The target was a DNA methyltransferase from Pseudomonadota.

Target sequence: MRDHAKTTFARQLRRAMTPAEHHLWARLRQRQLGGCRFRRQHPLGPYIVDFACLEKHLVVEVDGSGHLDSVADVGRDDWLRQHGFTVVRCWNHDVLDRTELVLEVILGALG

Starting nanobody binder, numbered sequentially along the chain: QVQLQESGGGLVQPGGSLRLSCAASGRLSGLRSMSWFRQAPGKEREFVAVALWRNGRTFYADSVQGRFTVSRDDAKNTVYLQMNSLKPEDTAVYYCAISHDISISLSADYWGQGTQVTVSA

Folding the sequences together gives this model.
């Protein structure tokens, strides 16, 4: 079932998740990983991050091959770090093909 | 800026061992992860291993788990990749990468120029 939250104005501004993001969300939702509450497509300051566990100040970003040189990505990453967030970056292909590795790295970052 | 210099590559027989080094210099504060990637001829660059700066935990691609070990010498600002039980499929150019994020993707902040590892009979 596709989950389209209808409870906030910010929901209307969110972009659709990629297949890799959907795949990862299925493993993060409902406190499945380390008992941590992840939120998807979550606003943090002027940005929307792919996934966030706010209680651990952790952001998870799923990269596509075309994101390596974006100036906007650099400013976003600096902002997140300056505000105390740890960022885990993983490749979209790894989310799909090596899911358990991705989850182990995220779990390692939570501890 | 950070600069990375890999070394230790070479030619080795199957079952052999090599130890790669990645010496880091420049502004190193705020780094969160150090990774190894590799690229075989005609293939995309792929993740090999990562070490997390804060808690020292390490993670490996399935293809190298149990054979490769990452370690760090903070006094020398050097990270090592110990490669044991090498197989012909391990033949590749090996790259180290350092990031202000915990990164297992190709979006790491700094990259070395690579060192060749060749495993053949």
């Amino acid at each position: 079932m596709r989950d389209h939250a209808k409870t906030t104005f910010a929901r209307q501004l969110r972009r659709a998740m990629t297949p890799a993001e959907h795949h990862l969300w299925a493993r993060l939702r409902q406190r499945q990983l380390g008992g941590c509450r992840f939120r998807r497509q979550h606003p943090l300051g002027p940005y929307i991050v792919d996934f966030a566990c706010l209680e651990k100040h952790l952001v998870v970003e799923v990269d596509g091959s075309g994101h390596l040189d974006s100036v906007a990505d650099v400013g976003r990453d600096d902002w997140l770090r300056q505000h105390g967030f740890t960022v885990v970056r993983c490749w979209n292909h790894d989310v799909l093909d090596r899911t358990e590795l991705v989850l182990e790295v995220i779990l390692g970052a939570l501890g | 800026q950070v600069q990375l210099q890999e070394s230790g590559g070479g030619l080795v027989q199957p079952g052999g061992s090599l130890r790669l080094s990645c010496a880091a210099s420049g502004r190193l504060s705020g780094l969160r992860s150090m990774s190894w990637f590799r690229q075989a001829p005609g293939k995309e660059r792929e993740f090999v291993a990562v070490a997390l700066w804060r808690n020292g935990r390490t993670f490996y691609a399935d293809s190298v788990q149990g054979r490769f070990t990452v370690s760090r010498d903070d006094a020398k600002n050097t990270v090592y990749l110990q490669m044991n039980s090498l197989k012909p499929e391990d033949t590749a150019v090996y790259y180290c990468a350092i990031s202000h994020d915990i990164s297992i993707s190709l979006s790491a902040d700094y990259w070395g120029q690579g060192t060749q590892v060749t495993v053949s009979a």

No experiments stand behind these structures or binding outcomes; all are predictions.

The first mutant changed the binder's Met34 to Leu, at a CDR1 position with no lasting target contact. Modelled in complex with the target, it seemed no different as a binder. Leucine also stayed clear of the target, which probably explained the indifference. The starting design remained the parent sequence, the best design so far and the basis for the next mutant.

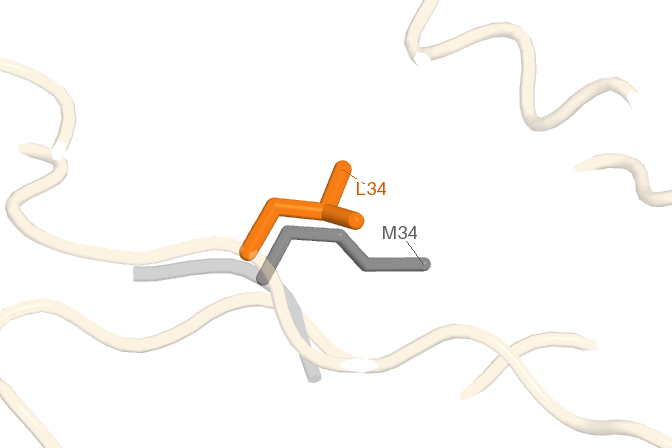
Met34 to Leu is shown with the old side chain in gray and the new in orange, with no target residue (blue in other close-ups) near enough to draw. Dashes in these pictures mark polar contacts in a single prediction; some don't hold up in repeat predictions, and the text doesn't count them.

The next mutant combined Arg32 to Gly in CDR1 with Ile102 to Asn, Leu106 to Tyr and Ser107 to Phe in CDR3. Arg32 and Ser107 had hydrogen-bonded to the target's Thr86 and Asp63, respectively, while Leu106 had no regular partner. Ile102 had packed against target Thr86, Val88 and Ala109 and paired its backbone with Val87 and Arg89. Predicted binding got far worse, and no reliable complex emerged. Polar asparagine may have suited that largely nonpolar patch poorly, although its effect was not isolated.

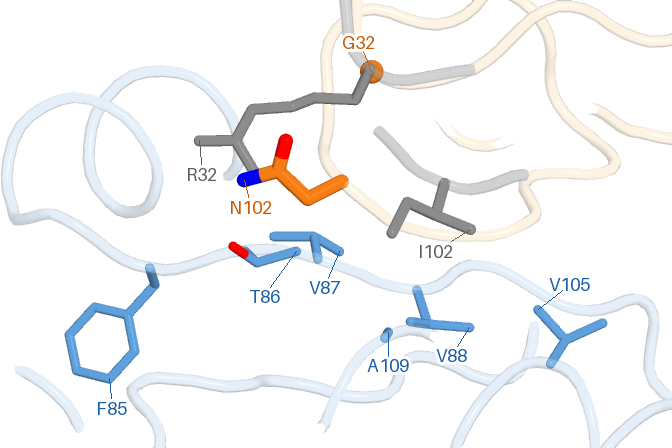
Ile102 to Asn and Arg32 to Gly are overlaid on the parent's pose near target Thr86, Val88 and Ala109.

Leu52 to Lys and Phe59 to Tyr in CDR2 were examined together with Ser103 to Leu and Leu106 to Lys in CDR3. Leu52 had rested on Gly108 of a target helix, and Phe59 on its Glu104 and Val105; Ser103 had grazed target Arg89. Modelled binding was greatly diminished, and the binder's placement became uncertain. A charge at position 52, where a hydrocarbon had met the helix, was one possible cause.

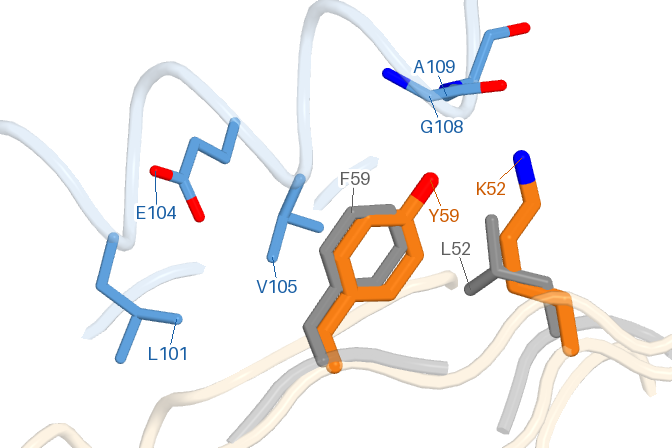
Phe59 to Tyr and Leu52 to Lys are overlaid on the parent's pose beside target Glu104, Val105 and Gly108.

Another mutant carried Arg32 to Pro, Phe59 to Tyr, Ile102 to Val and Leu106 to Met, altering side chains that had met the target's strand at Thr86 and Val88 and its helix around Val105. Under these replacements, predicted binding was far worse. No dependable structure showed why, though proline might have distorted CDR1 and the smaller valine might have left a gap.

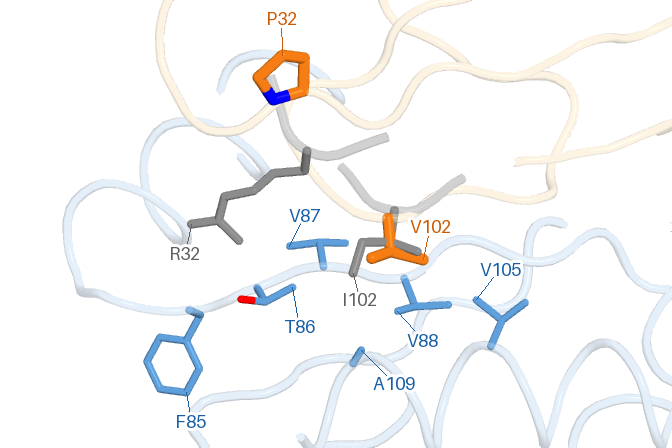
Ile102 to Val and Arg32 to Pro appear with target Thr86, Val88 and Ala109.

Arg54 to Tyr, Phe59 to Tyr, Ile102 to Thr and Ile104 to Leu came next. Arg54 in CDR2 had hydrogen-bonded to the backbone of target Ala109, while Ile104 had paired its backbone with target Arg89 and packed against Cys90, Leu101 and Val102. Judged against the parent sequence, the mutant's predicted hold was far looser. Its contacts could not be assigned, but changing both isoleucines plausibly disturbed the fit of CDR3 along the target strand.

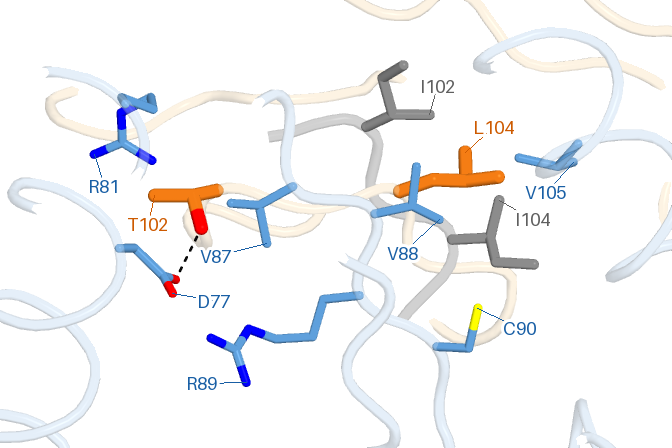
Ile104 to Leu and Ile102 to Thr are shown along the target strand from Val87 to Cys90.

Asn55 to Tyr replaced a CDR2 residue that had hydrogen-bonded to the backbone of target Gly108. With this replacement included, the binder was expected to underperform the parent sequence by a wide margin, and it had no well-defined position on the target. The bulky ring may not have fitted where a small amide had approached the helix.

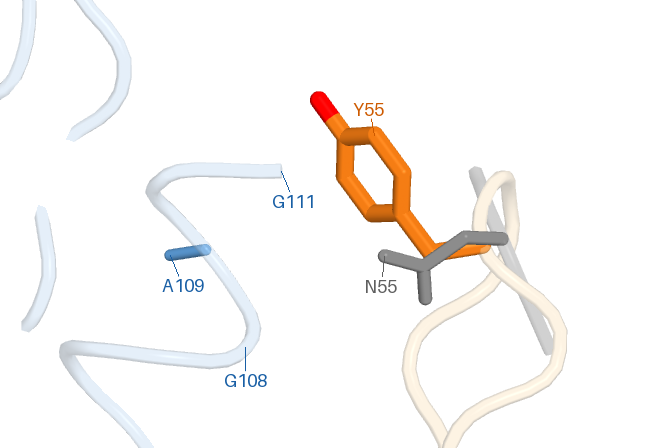
Asn55 to Tyr is shown near target Gly108, Ala109 and Gly111.

Leu52 to Glu and Phe59 to Tyr, both facing the target helix, were combined with Asp101 to Glu and Ile104 to Ser in CDR3. Asp101 had formed salt bridges with target Arg81 and Arg89, and Ile104 had occupied the nonpolar patch by Cys90. The modelled mutant seemed a much weaker binder and gave no trustworthy complex. Lost hydrophobic packing or a misplaced carboxylate could each have contributed.

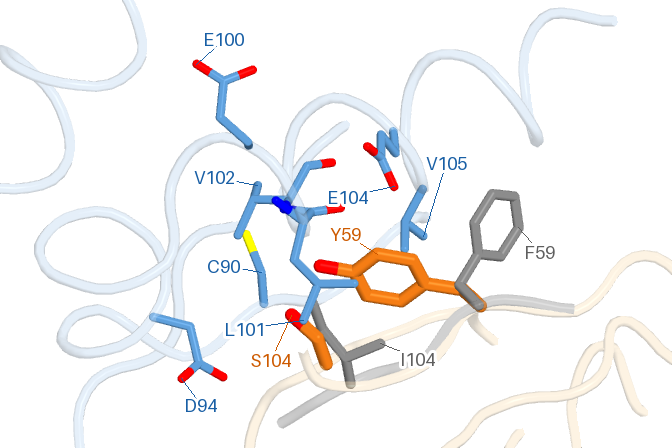
Ile104 to Ser and Phe59 to Tyr are overlaid on the parent's pose near target Cys90, Leu101 and Val105.

The next replacements were Arg32 to Lys, Met34 to Leu, Leu52 to Phe and Arg54 to Ser. The arginines had hydrogen-bonded to target Thr86 and Ala109, and Leu52 had packed only against Gly108. Predicted binding got better, and this mutant became the parent sequence. Phe52 spread across target Val105, Gly108 and Ala109. Lys32 merely brushed target Thr86, Ser54 and Leu34 had no steady partners, Asn55 lost its hydrogen bond, and Ile102 ceased packing against Thr86. Glycine leaves room on a helix surface for a flat ring, so the broader packing may have outweighed these losses, though Phe52 was not tested alone.

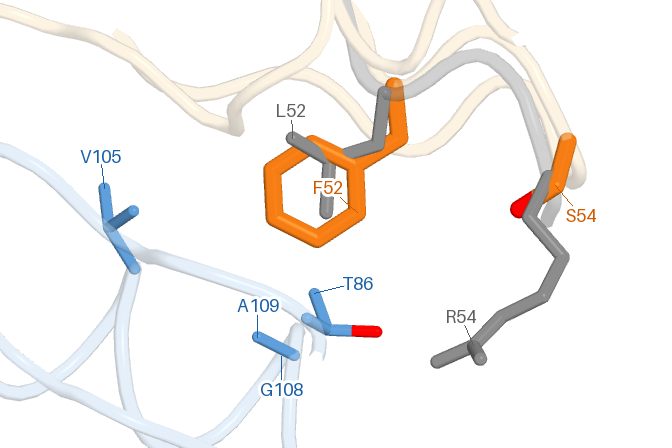
Leu52 to Phe and Arg54 to Ser appear with target Val105, Gly108 and Ala109.

Ser103 to Gln was then examined, at a position that had only grazed target Arg89. Predicted binding was diminished. Glutamine packed against Arg89, so the contacts, which had grown closer, did not explain the decline.

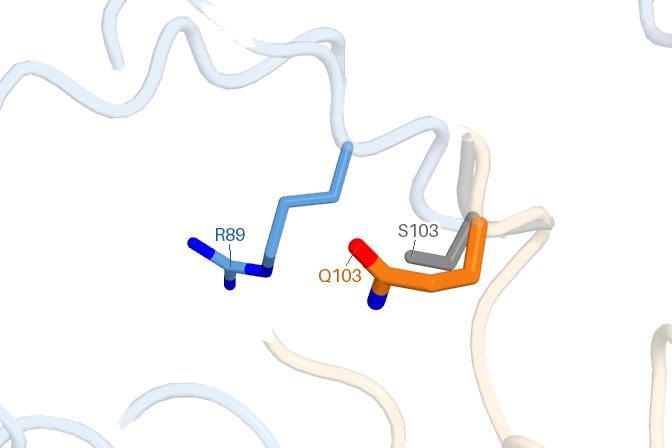
Ser103 to Gln is shown beside target Arg89.

Asp101 to Tyr replaced the carboxylate that had bridged target Arg81 and Arg89 while lying near the like-charged Asp77. Under this replacement, computed binding was far worse. Tyrosine preserved packing against target Val87 and Arg89 but lost both salt bridges. Attraction to the arginines apparently mattered more than any repulsion from Asp77.

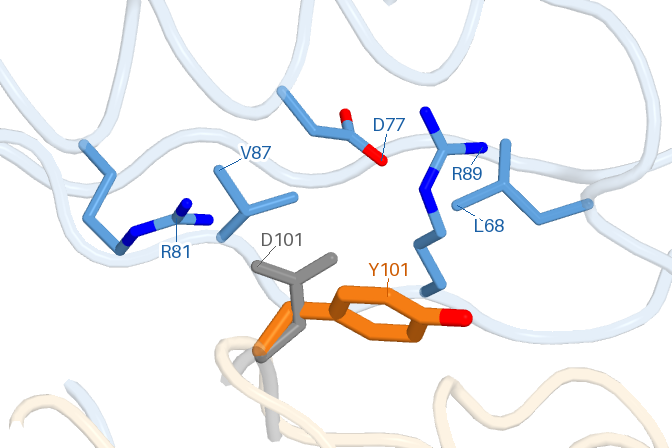
Asp101 to Tyr is shown among target Asp77, Arg81, Val87 and Arg89.

Ile102 to Tyr altered the residue that lay against target Val88 and Ala109 and shared backbone hydrogen bonds with Val87 and Arg89. Compared with the parent sequence, the mutant's modelled hold was far looser, with no convincing bound arrangement. The space between the target's strand and helix was probably too tight for tyrosine without disrupting the backbone pairing.

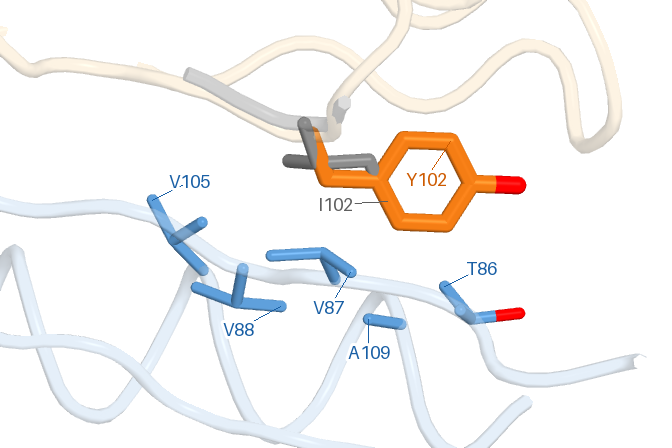
Ile102 to Tyr appears with target Val87, Val88, Val105 and Ala109.

Thr58 to Val in CDR2 was joined by His100 to Arg, Ser103 to Val and Ala108 to Asn in CDR3. His100 had leaned on target Arg81 and Ser103 had skimmed Arg89; the other two had no consistent contact. With these replacements, the binder was predicted to outbind the parent sequence, and it took over that role. Arg100 packed against target Arg81 despite their like charges, Val103 packed against target Arg89, and Val58 and Asn108 stayed out of contact. Valine's preference for extended backbones may have helped, as might arginine's reach toward nearby acidic residues, but the contributions could not be separated.

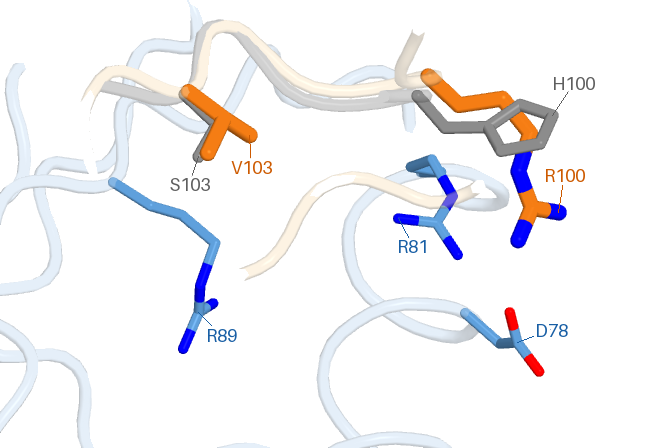
His100 to Arg and Ser103 to Val are shown with target Asp78, Arg81 and Arg89.

Two reversions, Leu34 to Met and Arg100 to His, accompanied Ser105 to Gly and Leu106 to Ile. Ser105 had hydrogen-bonded to target Asp63 and packed against Cys90 and Trp91, Arg100 had met target Arg81, and neither leucine had a partner. In the modelled complex, this mutant seemed a weaker binder. Gly105 and His100 only brushed target Asp94 and Arg81, respectively. Val103 lost its packing against target Arg89, and Ile104 exchanged target Cys90 for Val105. A generally looser CDR3 was a plausible explanation.

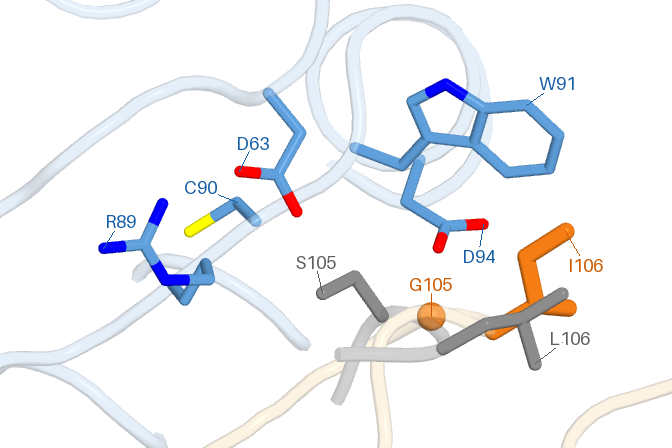
Ser105 to Gly and Leu106 to Ile appear near target Asp63, Cys90, Trp91 and Asp94.

Arg57 to His in CDR2 was tried with Arg100 to Ser, Ile104 to Glu and Ser107 to Asp. Arg57 had lightly touched target Gly108, as Ser107 had Asp63, Leu68 and Arg89; Arg100 had packed against target Arg81, and Ile104 against Cys90 and Val102. Predicted binding got much worse, leaving the interface unresolved. Burying glutamate in a nonpolar patch would be costly and may have been part of the reason.

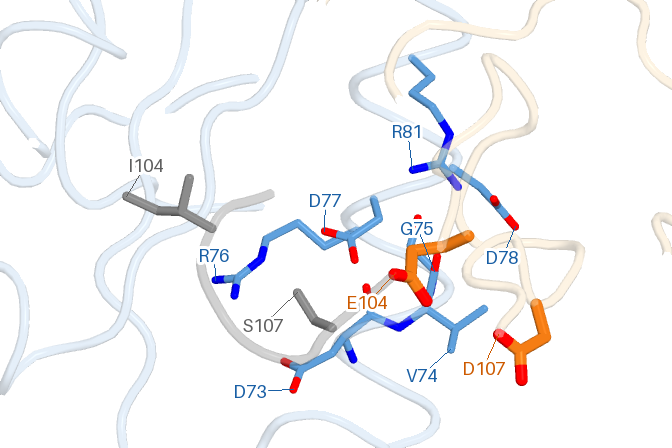
Ile104 to Glu and Ser107 to Asp are overlaid on the parent's pose, with target Asp73, Asp77, Asp78 and Arg81 drawn.

Lys32 to His, Phe52 to Ile, Asp101 to Tyr and Ser107 to Trp were examined together. Phe52 had covered the target helix and Asp101 had paired with target Arg81, whereas the other two made glancing contacts. Computed binding was sharply diminished, and no reliable pose was found. Tyr101 had already been damaging alone, so it probably accounted for some of the loss.

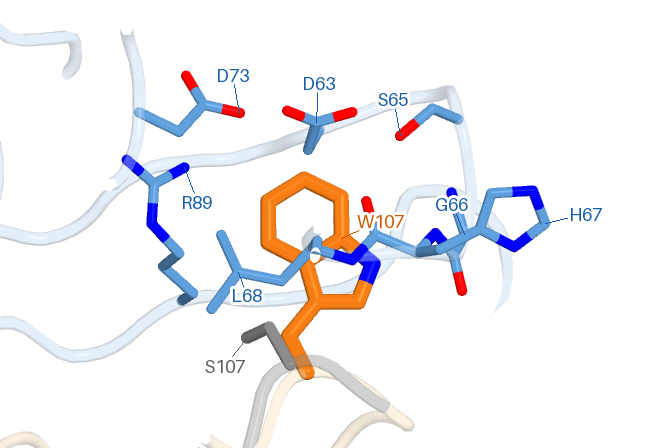
Ser107 to Trp is shown near target Asp63, Leu68 and Arg89.

Ser29 to Pro, at a noncontacting CDR1 position, came with Phe52 to Leu, Arg100 to His and Val103 to Ser. These reverted residues that had packed against the target's helix, Arg81 and Arg89, respectively. Under this combination, predicted binding was worse. Leu52 reached only target Gly108, His100 still met Arg81, and Ser103 scarcely met Arg89. Asp101 and Ile104 gained packing against target Arg89 and Leu101, apparently too little to compensate. The result suggested that at least one reverted residue had been useful, although proline may also have contributed.

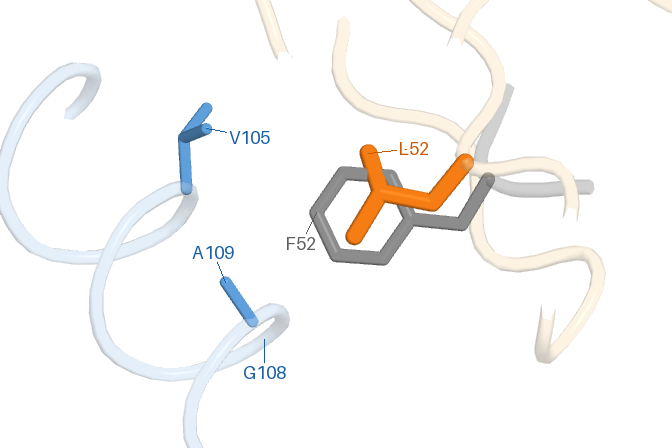
Phe52 to Leu is shown against target Val105, Gly108 and Ala109.

Another mutant contained Val50 to Leu, Arg57 to Tyr, Ile102 to Tyr and Ser105 to Met. The two CDR2 residues had grazed target Val105 and Gly108, Ile102 had lain against target Val88 and Ala109, and Ser105 had met Asp63, Cys90 and Trp91. Relative to the parent sequence, its predicted hold was far looser and its placement doubtful. Crowding seemed likely, particularly since Tyr102 had been poorly tolerated alone.

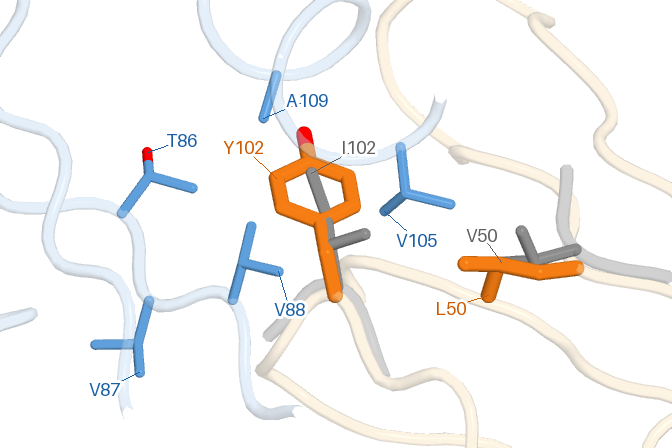
Ile102 to Tyr and Val50 to Leu appear with target Val88, Val105 and Ala109.

Val50 to Tyr and Phe52 to Tyr, both beside target Val105, were combined with Val103 to Pro, beside target Arg89, and Leu106 to Ile, which had no partner. With these included, the binder was expected to fall far short of the parent sequence, and no credible complex resulted. Proline might have distorted the paired CDR3 backbone, or the tyrosines might have crowded the helix.

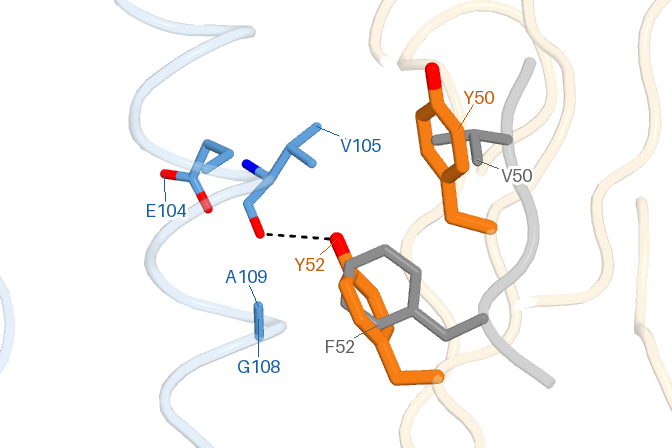
Phe52 to Tyr and Val50 to Tyr are shown beside target Glu104, Val105, Gly108 and Ala109.

Leu106 to Gly removed a CDR3 side chain that had made no lasting target contact. Modelled with the target, the mutant seemed a stronger binder, and it became the parent sequence. Gly106 itself only brushed target Trp91, but its neighbours rearranged. Ser105 gave up target Asp63 and Cys90 for hydrogen bonds to Asp94 and the backbone of Trp91. Ile104 gained packing against target Val105, while Val103 lost its packing against Arg89. Glycine's conformational freedom probably let the loop settle differently along the target.

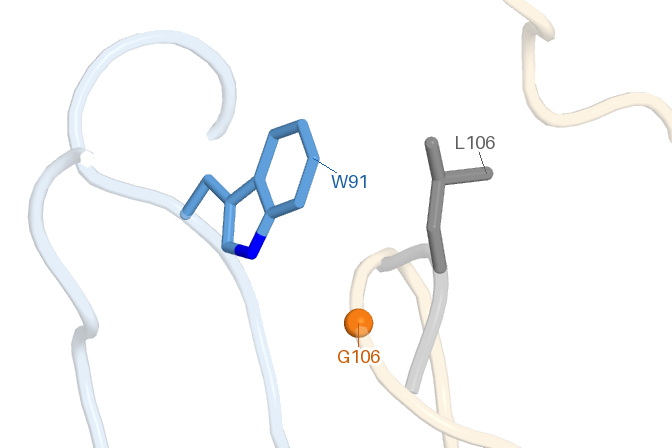
Leu106 to Gly is shown beside target Trp91.

This mutant was the best design overall, with a confidently modelled interface and far better predicted binding than the starting nanobody. It carried Arg32 to Lys, Met34 to Leu, Leu52 to Phe, Arg54 to Ser, Thr58 to Val, His100 to Arg, Ser103 to Val, Leu106 to Gly and Ala108 to Asn.

Final sequence: QVQLQESGGGLVQPGGSLRLSCAASGRLSGLKSLSWFRQAPGKEREFVAVAFWSNGRVFYADSVQGRFTVSRDDAKNTVYLQMNSLKPEDTAVYYCAISRDIVISGSNDYWGQGTQVTVSA

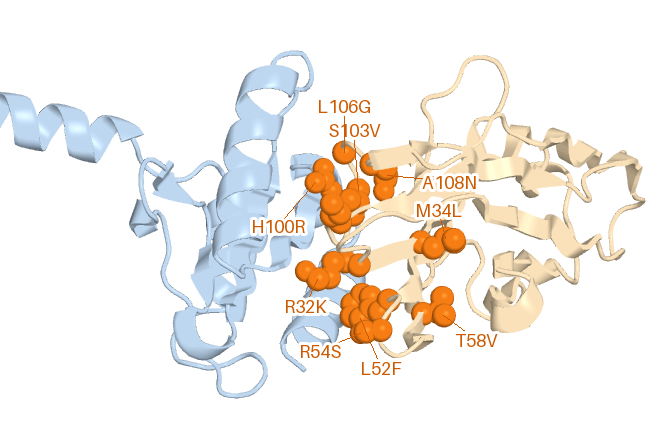
The final complex is shown with the target in pale blue, the binder in pale orange and the side chains that differ from the start as orange spheres.

The predictions favored a binder whose CDR3 ran along the target strand, with the backbones of Ile102, Ile104 and Ser105 pairing with the target at Val87 and Arg89. Branched hydrophobic side chains suited binder position 102, against target Thr86 and Val88, and position 104, against Cys90, Val102 and Val105. Aspartate at 101 engaged target Arg81 and Arg89, while a small hydrogen-bonding residue at 105, followed by glycine, reached target Trp91 and Asp94. Aromatic rings covered the target helix: framework Phe47 on Leu101, Phe59 on Glu104 and Val105, and Phe52 across Val105, Gly108 and Ala109. In the final model, binder Arg100 also formed a salt bridge with target Asp78, and Lys32 hydrogen-bonded to target Thr86, though neither was tested alone.

The predictions most clearly disfavored tyrosine at binder positions 55, 101 and 102 and, less severely, glutamine at 103. Combined replacements gave more tentative grounds for avoiding charge at 52 and polar side chains at 102 or 104.